# Side-chain changes in a minibinder against the toxin RelE

The binder covered a surface of strands, loops and neighbouring helices on the addiction module toxin RelE from the Microgenomates group. Leucines, valines and tyrosines lay there among charged side chains.

Target sequence: MRLTILGSARKQLKGLPKFKQIIVSQKIRALTTGKQISNVETLSGYRSVYRVRVGDYRIVYKRTIDEVCVVVIGHRKEAYKLLERLLG

Starting design, a helical minibinder of 94 residues: SKEEERRIMKAVRALEIVIEYVINQYAERYLKSKKIKREFKKEMRAYGRKVAKELLKELRKHPGKIRELSMRKLKKFFDKADGVIVKYIEKENQ

In silico complex, binder last:
Amino acid sequence: MRLTILGSARKQLKGLPKFKQIIVSQKIRALTTGKQISNVETLSGYRSVYRVRVGDYRIVYKRTIDEVCVVVIGHRKEAYKLLERLLG
Amino acid sequence: SKEEERRIMKAVRALEIVIEYVINQYAERYLKSKKIKREFKKEMRAYGRKVAKELLKELRKHPGKIRELSMRKLKKFFDKADGVIVKYIEKENQ
């Protein structure tokens, strides 16, 4: 199964601390094995678009019969911290 | 009560601030075209207003659950943003 990481997602991956790059890269490779992967969700209203959680990170990808295309590597921690602070 | 309503409105405003932060972060991280960024932000801001309105209604029914319900709405917003951003990335690449 082919693996593509779009440029913006590749930039986000390379910007992570070294240990986090390794963990996230391992999860990305696991997406190409065809095995059942824990914490995978479909995105309602979007065919062939999936999301998987790795710690505080989310990997959003498209999957066809022979390709996995990683579109987003993001994290939500800073936004949740800001909301917590603003709530008081 | 007036104090309870003030706390509820503070929470709704907090969510709105964080939503705007998230919208801008997604646009700057994943999109290049000024036109595409504007379209993405417009769609996500409309959704953000819907989510903020939902939070207000829920907090009036459960005013003791401000933190729990606010965090759930932020999660809901993020889940939508993940799907919408894919659409605009694909549009930009056409």
């Amino acid at each position: 199964m082919r693996l593509t990481i779009l440029g913006s997602a590749r930039k986000q991956l390379k910007g992570l601390p070294k240990f986090k790059q390794i963990i996230v890269s391992q999860k990305i490779r696991a997406l190409t094995t065809g095995k059942q992967i824990s914490n995978v969700e479909t995105l309602s209203g979007y065919r062939s678009v999936y999301r998987v959680r790795v710690g505080d990170y989310r990997i959003v990808y498209k999957r066809t019969i022979d390709e996995v295309c990683v579109v987003v590597i993001g994290h939500r921690k800073e936004a949740y911290k800001l909301l917590e602070r603003l709530l008081g | 009560s007036k104090e309870e309503e003030r706390r509820i409105m503070k929470a709704v405003r907090a969510l709105e601030i964080v939503i705007e932060y998230v919208i801008n972060q997604y646009a700057e991280r994943y999109l290049k075209s000024k036109k595409i960024k504007r379209e993405f932000k417009k769609e996500m801001r409309a959704y953000g207003r819907k989510v903020a309105k939902e939070l207000l209604k829920e907090l009036r029914k459960h005013p003791g659950k401000i933190r729990e319900l606010s965090m759930r709405k932020l999660k809901k917003f993020f889940d939508k943003a993940d799907g919408v951003i894919v659409k605009y990335i694909e549009k930009e690449n056409q």

All structures and binding effects described here came from computation rather than measurement. Each trial altered the running best, initially the starting design, and was compared with it.

## 1. Gly83→Phe

Gly83, in binder helix 3, only grazed the target's Leu43 and Tyr46. In the predictions, Gly83→Phe appeared to boost binding, and it was carried forward. The new ring lay against target Thr42, Leu43, Tyr46, Val49 and Arg51. It probably buried a largely nonpolar patch that glycine, having no side chain, had left open.

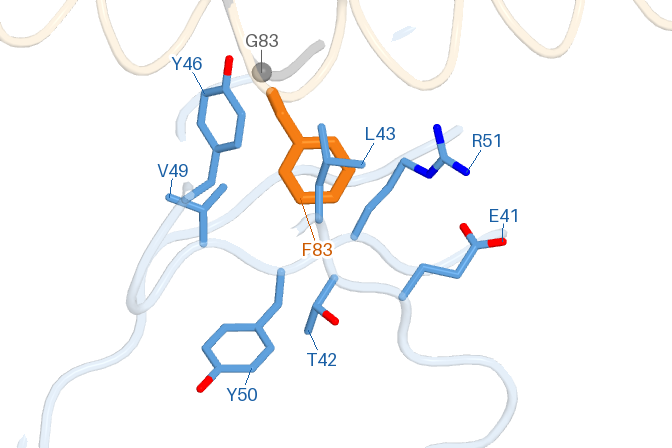
Gly83→Phe, with the old residue gray, the new one orange and target residues, including Leu43, Tyr46, Val49 and Arg51, blue. Dashes in these pictures mark polar contacts in a single prediction; the description keeps to bonds found in a majority of the models.

## 2. Asp79→Glu

Asp79, in binder helix 3, formed salt bridges with target Arg51 and Arg76. The Asp79→Glu variant, built from the running best, was predicted to be neither stronger nor weaker, and was set aside. The longer acid kept the bridge to Arg51, lost that to Arg76 and approached the target's similarly charged Glu41. These apparent drawbacks carried no clear cost.

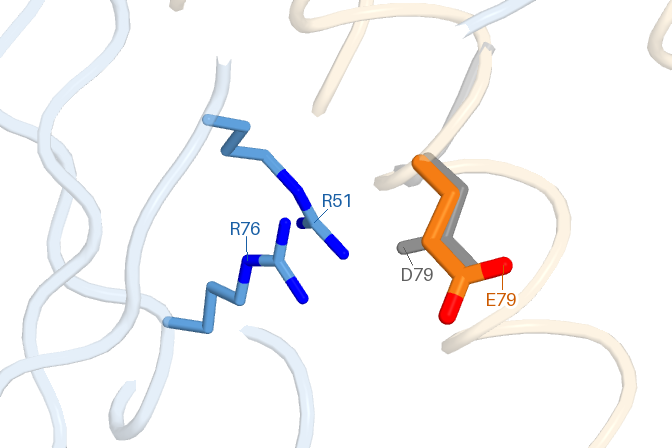
Asp79→Glu beside target Arg51 and Arg76.

## 3. Lys75→Ser

Lys75, in binder helix 3, hydrogen-bonded through its backbone to target Tyr80. With Lys75→Ser, predicted binding improved, and the change was kept. Serine made the same backbone bond, while binder Asp79 stopped resting against target Arg51. The contacts did not explain the gain.

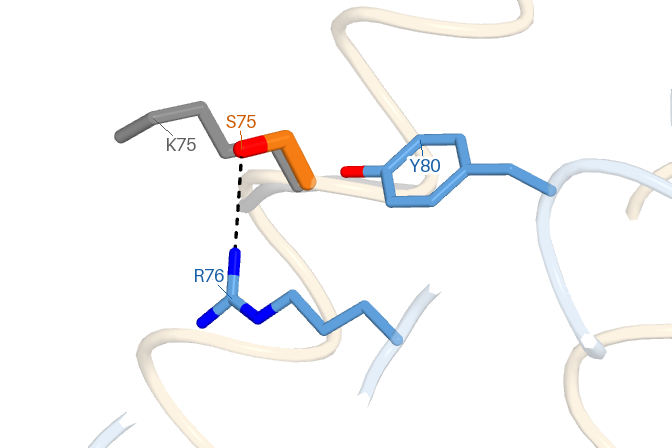
Lys75→Ser with target Arg76 and Tyr80.

## 4. Arg29→Pro

Arg29, in binder helix 1, leaned on target Gln12. Relative to the running best, Arg29→Pro was modelled as likely neutral for binding, and was not adopted. Proline gave up that contact, but its backbone hydrogen-bonded to target Ser8. Hydrogen bonds also appeared from binder Gln25 to the backbone of target His75 and from binder Ser75 to target Tyr80, perhaps offsetting the loss.

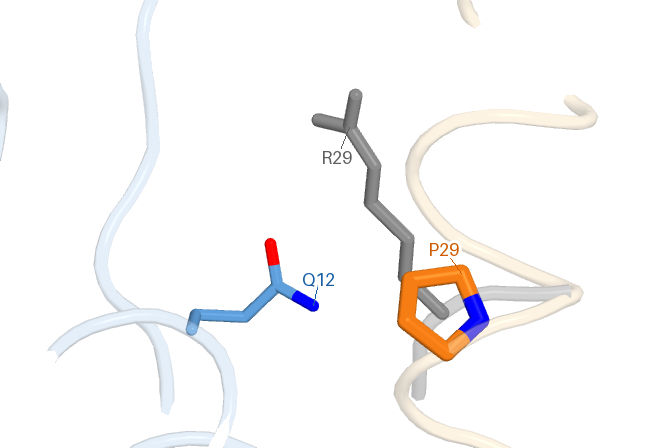
Arg29→Pro near target Gln12.

## 5. Ser70→Tyr

Ser70, in binder helix 3, sat against target Leu87. With Ser70→Tyr, computed binding came out weaker than for the running best, so serine stayed. Tyrosine reached target Leu83, Glu84 and Leu87 and hydrogen-bonded to Glu84, but binder Met71 lost its hold on that same Leu83 and Glu84. The bulky ring may have displaced a neighbour better suited to this surface.

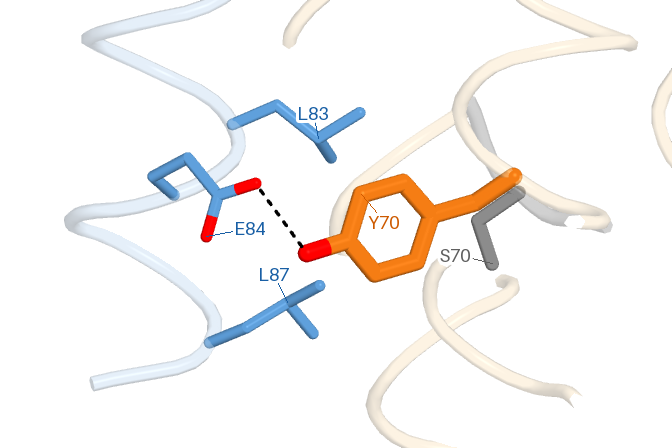
Ser70→Tyr with target Leu83, Glu84 and Leu87.

## 6. Phe78→Gln + Asp79→Glu

In binder helix 3, Phe78 rested on target Arg76, Ala79 and Tyr80, and Asp79 paired with target Arg51 and Arg76. The binder bearing Phe78→Gln + Asp79→Glu was predicted to engage the target more tightly than the running best did, and both changes were carried forward.

Gln78 hydrogen-bonded to target Arg51 and lay along Arg58, while Glu79 touched Arg51 and sat near the target's acidic Glu41. Binder Tyr26, Tyr30 and Ser75 gained hydrogen bonds to target Arg58, Gln12 and Tyr80, respectively. Tyr30 and Ser75 lost their earlier backbone-mediated bonds, and binder Asp82 its bridge to target Arg76. The gain may have reflected a polar network reorganized around the target's arginines. Asp79→Glu alone had been neutral on an earlier design, which pointed toward glutamine, but Phe78→Gln was never tested alone.

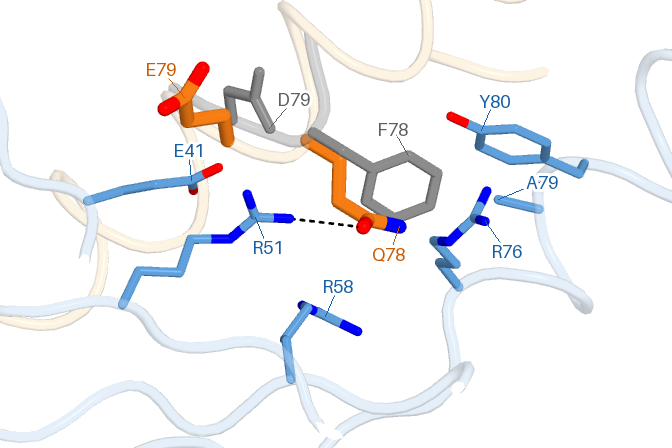
Phe78→Gln + Asp79→Glu among target Glu41, Arg51, Arg58, Arg76, Ala79 and Tyr80.

## 7. Arg29→Val

Binder Arg29 still lay against target Gln12. Arg29→Val appeared to compromise modelled binding, and was dropped. Valine only skimmed target Ser8 and Gln12, and binder Ser70 parted from target Leu87. Like proline, valine surrendered the close contact with Gln12, but it brought no new hydrogen bonds, which may explain their different outcomes.

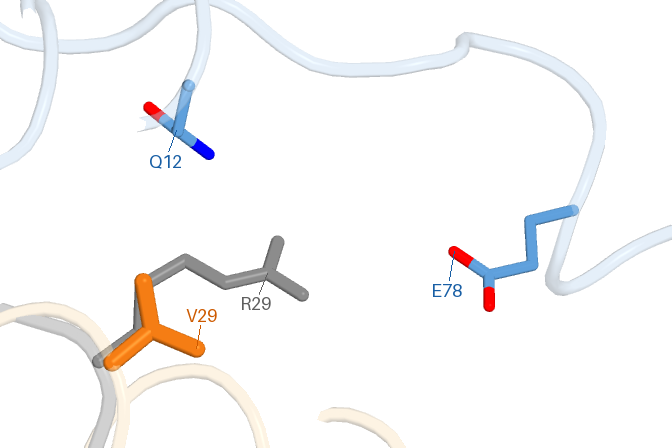
Arg29→Val with target Gln12 and Glu78.

## 8. Ile89→Phe

Ile89, late in binder helix 3, made glancing contact with target Leu6 and Val71. The Ile89→Phe variant was computed to bind neither more strongly nor more weakly than the running best, and was not retained. The ring settled on Leu6, while binder Asp82 lost its close fit against target Arg58. Extra nonpolar contact at this edge seemed to offer little net benefit.

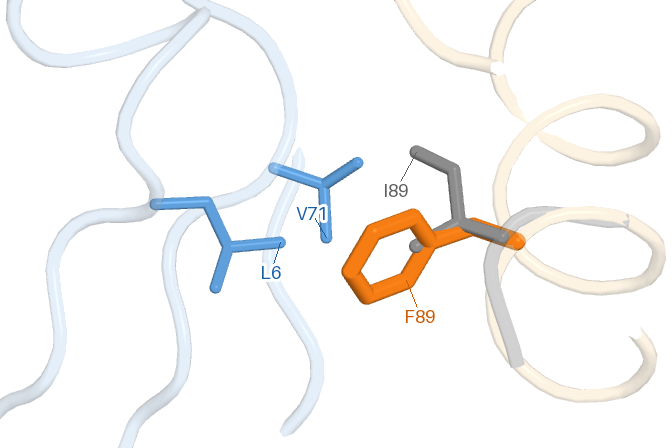
Ile89→Phe beside target Leu6 and Val71.

## 9. Lys10→Ile

Lys10, in binder helix 1, scarcely reached target Leu86 and Leu87. With Lys10→Ile, predicted binding held steady, and the running best stood. Isoleucine made no lasting contact with the target, and was probably too distant to exploit those leucines.

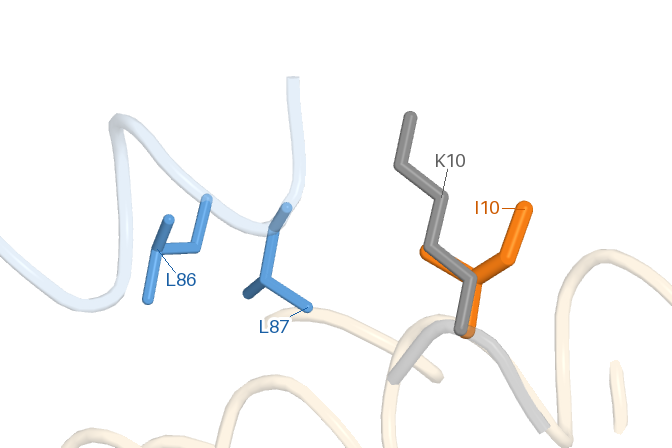
Lys10→Ile with target Leu86 and Leu87.

## 10. Tyr30→Asp + Lys80→Ile

Tyr30, in binder helix 1, covered target Ser8, Gln12 and Val72 and hydrogen-bonded to Gln12. Lys80, in binder helix 3, brushed target Leu43 and Tyr46. Relative to the running best, Tyr30→Asp + Lys80→Ile was predicted to be highly detrimental to binding, and was discarded.

Asp30 kept a hydrogen bond to Gln12 but none of the ring's packing, and Ile80 found no stable partner. Binder Arg29 also came near target Arg58, another positive charge. Loss of the aromatic ring was a plausible cause, although the two changes were not separated.

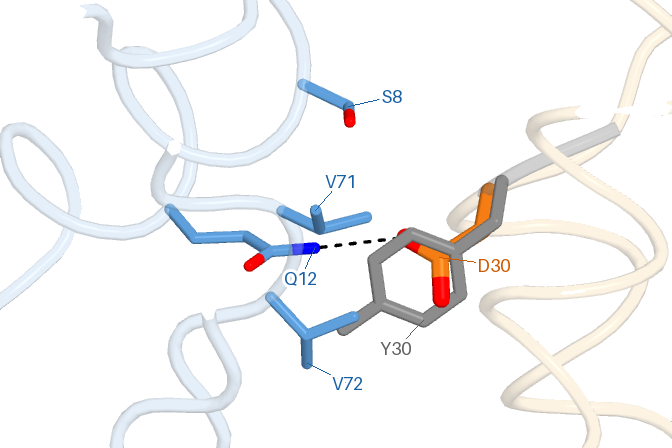
Tyr30→Asp with target Ser8, Gln12, Val71 and Val72.

## 11. Gln78→Leu

Binder Gln78 hydrogen-bonded to target Arg51 and lay along Arg58. With Gln78→Leu, modelled binding came out weaker than for the running best, and glutamine remained. Leucine turned to target Arg76, Ala79 and Tyr80, as phenylalanine had. Binder Tyr26 and Asp82 switched their polar contacts from target Arg58 to Arg76. Both nonpolar residues thus went with the less favored arrangement, suggesting that glutamine supported the network around Arg51 and Arg58.

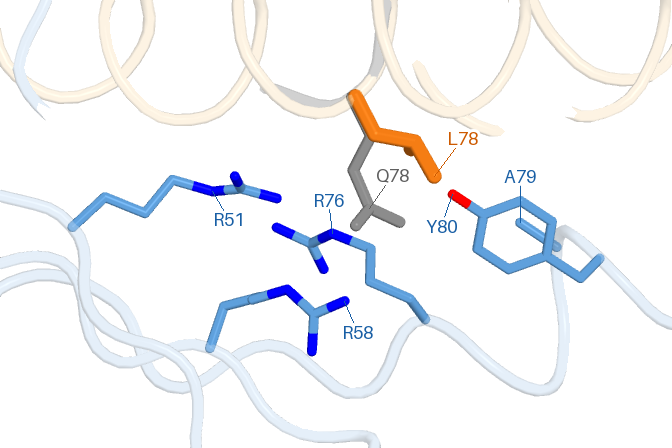
Gln78→Leu among target Arg51, Arg58, Arg76, Ala79 and Tyr80.

## 12. Phe83→Val

Binder Phe83 spanned target Thr42, Leu43, Tyr46, Val49 and Arg51. The binder bearing Phe83→Val was expected to engage the target far less tightly than the running best did, and was rejected. Valine reached only Leu43 and Tyr46, and neighbouring binder residues Asp82 and Val84 lost packing against Arg51 and Tyr46, respectively. Nonpolar character apparently did not suffice without the ring's size and reach.

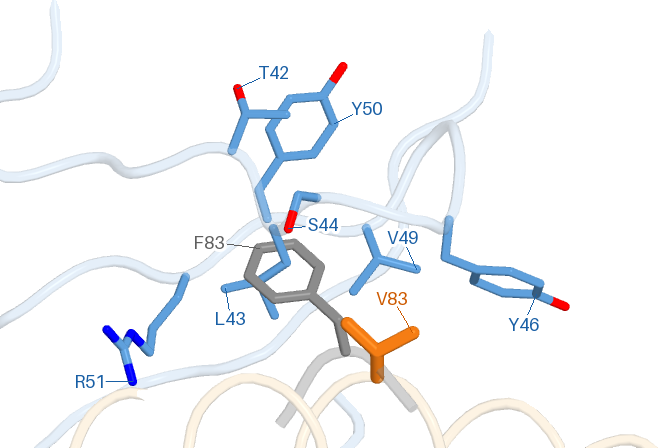
Phe83→Val with target Thr42, Leu43, Tyr46, Val49 and Arg51.

## 13. Gln78→Leu + Phe83→Gly

Binder Gln78 engaged target Arg51 and Arg58, while Phe83 covered the patch around target Leu43 and Tyr46. In the predictions, Gln78→Leu + Phe83→Gly appeared to compromise binding severely, and neither change was kept. Leucine moved onto target Ala79 and Tyr80, and glycine hardly met Leu43 and Tyr46. Lost hydrogen bonding and lost burial could both have contributed, but this trial alone could not apportion the effect.

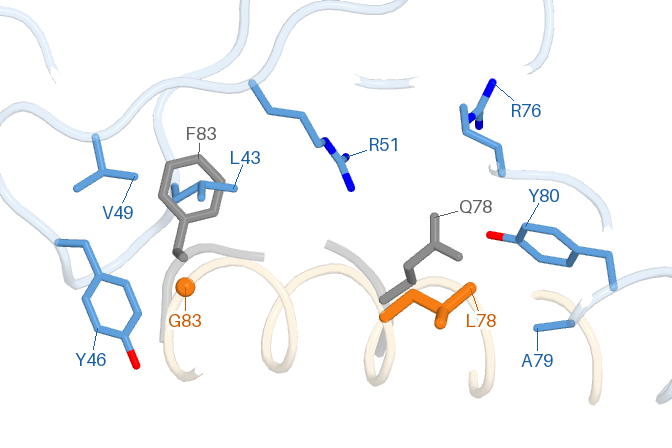
Gln78→Leu + Phe83→Gly with target Leu43, Tyr46, Arg51, Ala79 and Tyr80.

## 14. Phe83→Gly

Here only binder Phe83 was changed, removing the ring that lay across target Thr42, Leu43, Tyr46, Val49 and Arg51. The Phe83→Gly variant, built from the running best, was predicted to be much the weaker binder, so phenylalanine stayed. Only faint contact with Leu43 and Tyr46 survived, and binder Asp82 and Val84 lost packing as they had with valine. The large loss occurred even with binder Gln78 intact, supporting a role for the ring as an anchor.

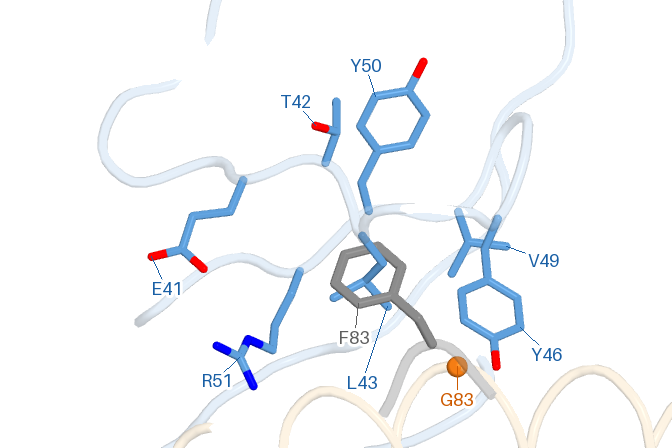
Phe83→Gly beside target Thr42, Leu43, Tyr46, Val49 and Arg51.

## 15. Ile66→Tyr

Ile66, in binder helix 3, lay just within reach of target Leu87. With Ile66→Tyr, computed binding held steady, and isoleucine was retained. Tyrosine touched Leu87 equally lightly, suggesting that its added bulk fell mostly outside the interface.

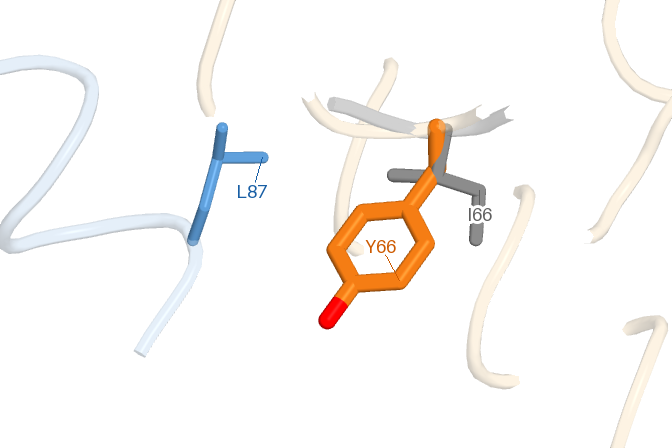
Ile66→Tyr near target Leu87.

## 16. Arg67→Trp

Arg67, in binder helix 3, formed a salt bridge with target Glu84. Arg67→Trp was modelled as likely neutral for binding relative to the running best, and was not taken forward. Tryptophan rested on target Glu84 and Leu87. Its broad ring may have roughly compensated for the lost charge pair.

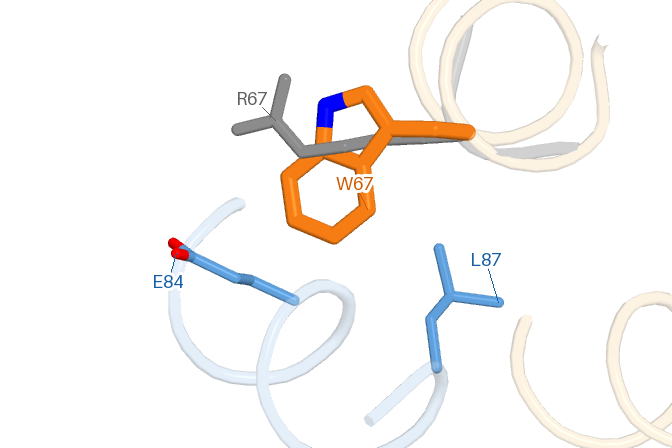
Arg67→Trp with target Glu84 and Leu87.

## 17. Glu43→Asn + Leu74→Arg

Glu43, in binder helix 2, had marginal contact with target Tyr46. Leu74, in binder helix 3, nestled against target Ala79, Tyr80 and Leu83. With Glu43→Asn + Leu74→Arg, predicted binding came out about equal to that of the running best, which remained in place.

Asn43 had no consistent partner on the target. Arg74 ran along target Lys77, Tyr80 and Leu83 and hydrogen-bonded to the backbone of Glu78, while binder Ser75 lost its bond to Tyr80. Arginine's hydrocarbon stem may have stood in for leucine, though neither change was tested alone.

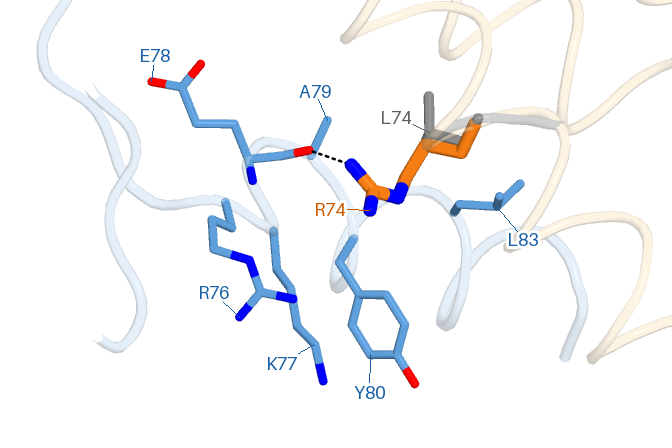
Leu74→Arg among target Lys77, Glu78, Ala79, Tyr80 and Leu83.

## The final design

The overall best design arose in trial 6 and carried Lys75→Ser + Phe78→Gln + Asp79→Glu + Gly83→Phe. It was predicted to bind far better than the starting design, and its interface was modelled with confidence.

Final sequence: SKEEERRIMKAVRALEIVIEYVINQYAERYLKSKKIKREFKKEMRAYGRKVAKELLKELRKHPGKIRELSMRKLSKFQEKADFVIVKYIEKENQ

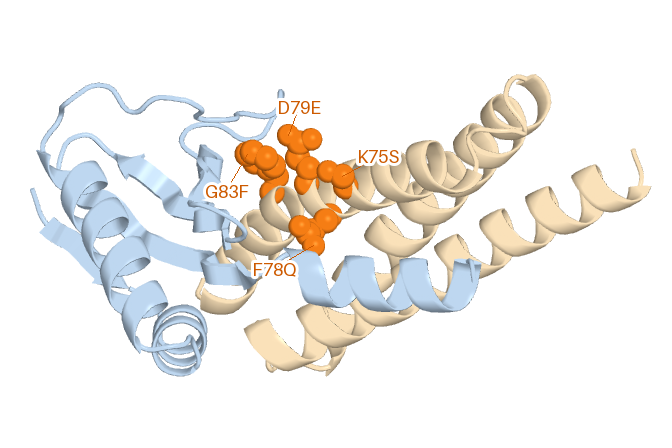
The whole final complex, with the target pale blue, the binder pale orange and the side chains that differ from the start as orange spheres.

## What this target wants from a binder

The predictions most clearly favored a large aromatic side chain at binder position 83, covering target Thr42, Leu43, Tyr46, Val49 and Arg51. Beside that patch they favored polar partners for target Arg51 and Arg58: glutamine at binder position 78, accompanied by Asp82 and Tyr26. Serine was preferred to lysine at binder position 75, for unclear reasons, and either acid served at 79.

Binder Tyr30, over target Ser8, Gln12 and Val72, appeared worth preserving, on the evidence of a paired change. Binder Ala14, Ile17, Val18, Tyr21, Met71 and Leu74 covered the target's leucine-rich final helix. Of these only Leu74 was varied, and arginine was tolerated there within a pair.

The predictions argued against glycine or valine at binder position 83, leucine at 78, tyrosine at 70 and valine at 29. Hydrophobic replacements at the outlying positions 10, 66, 67 and 89 brought no predicted gain.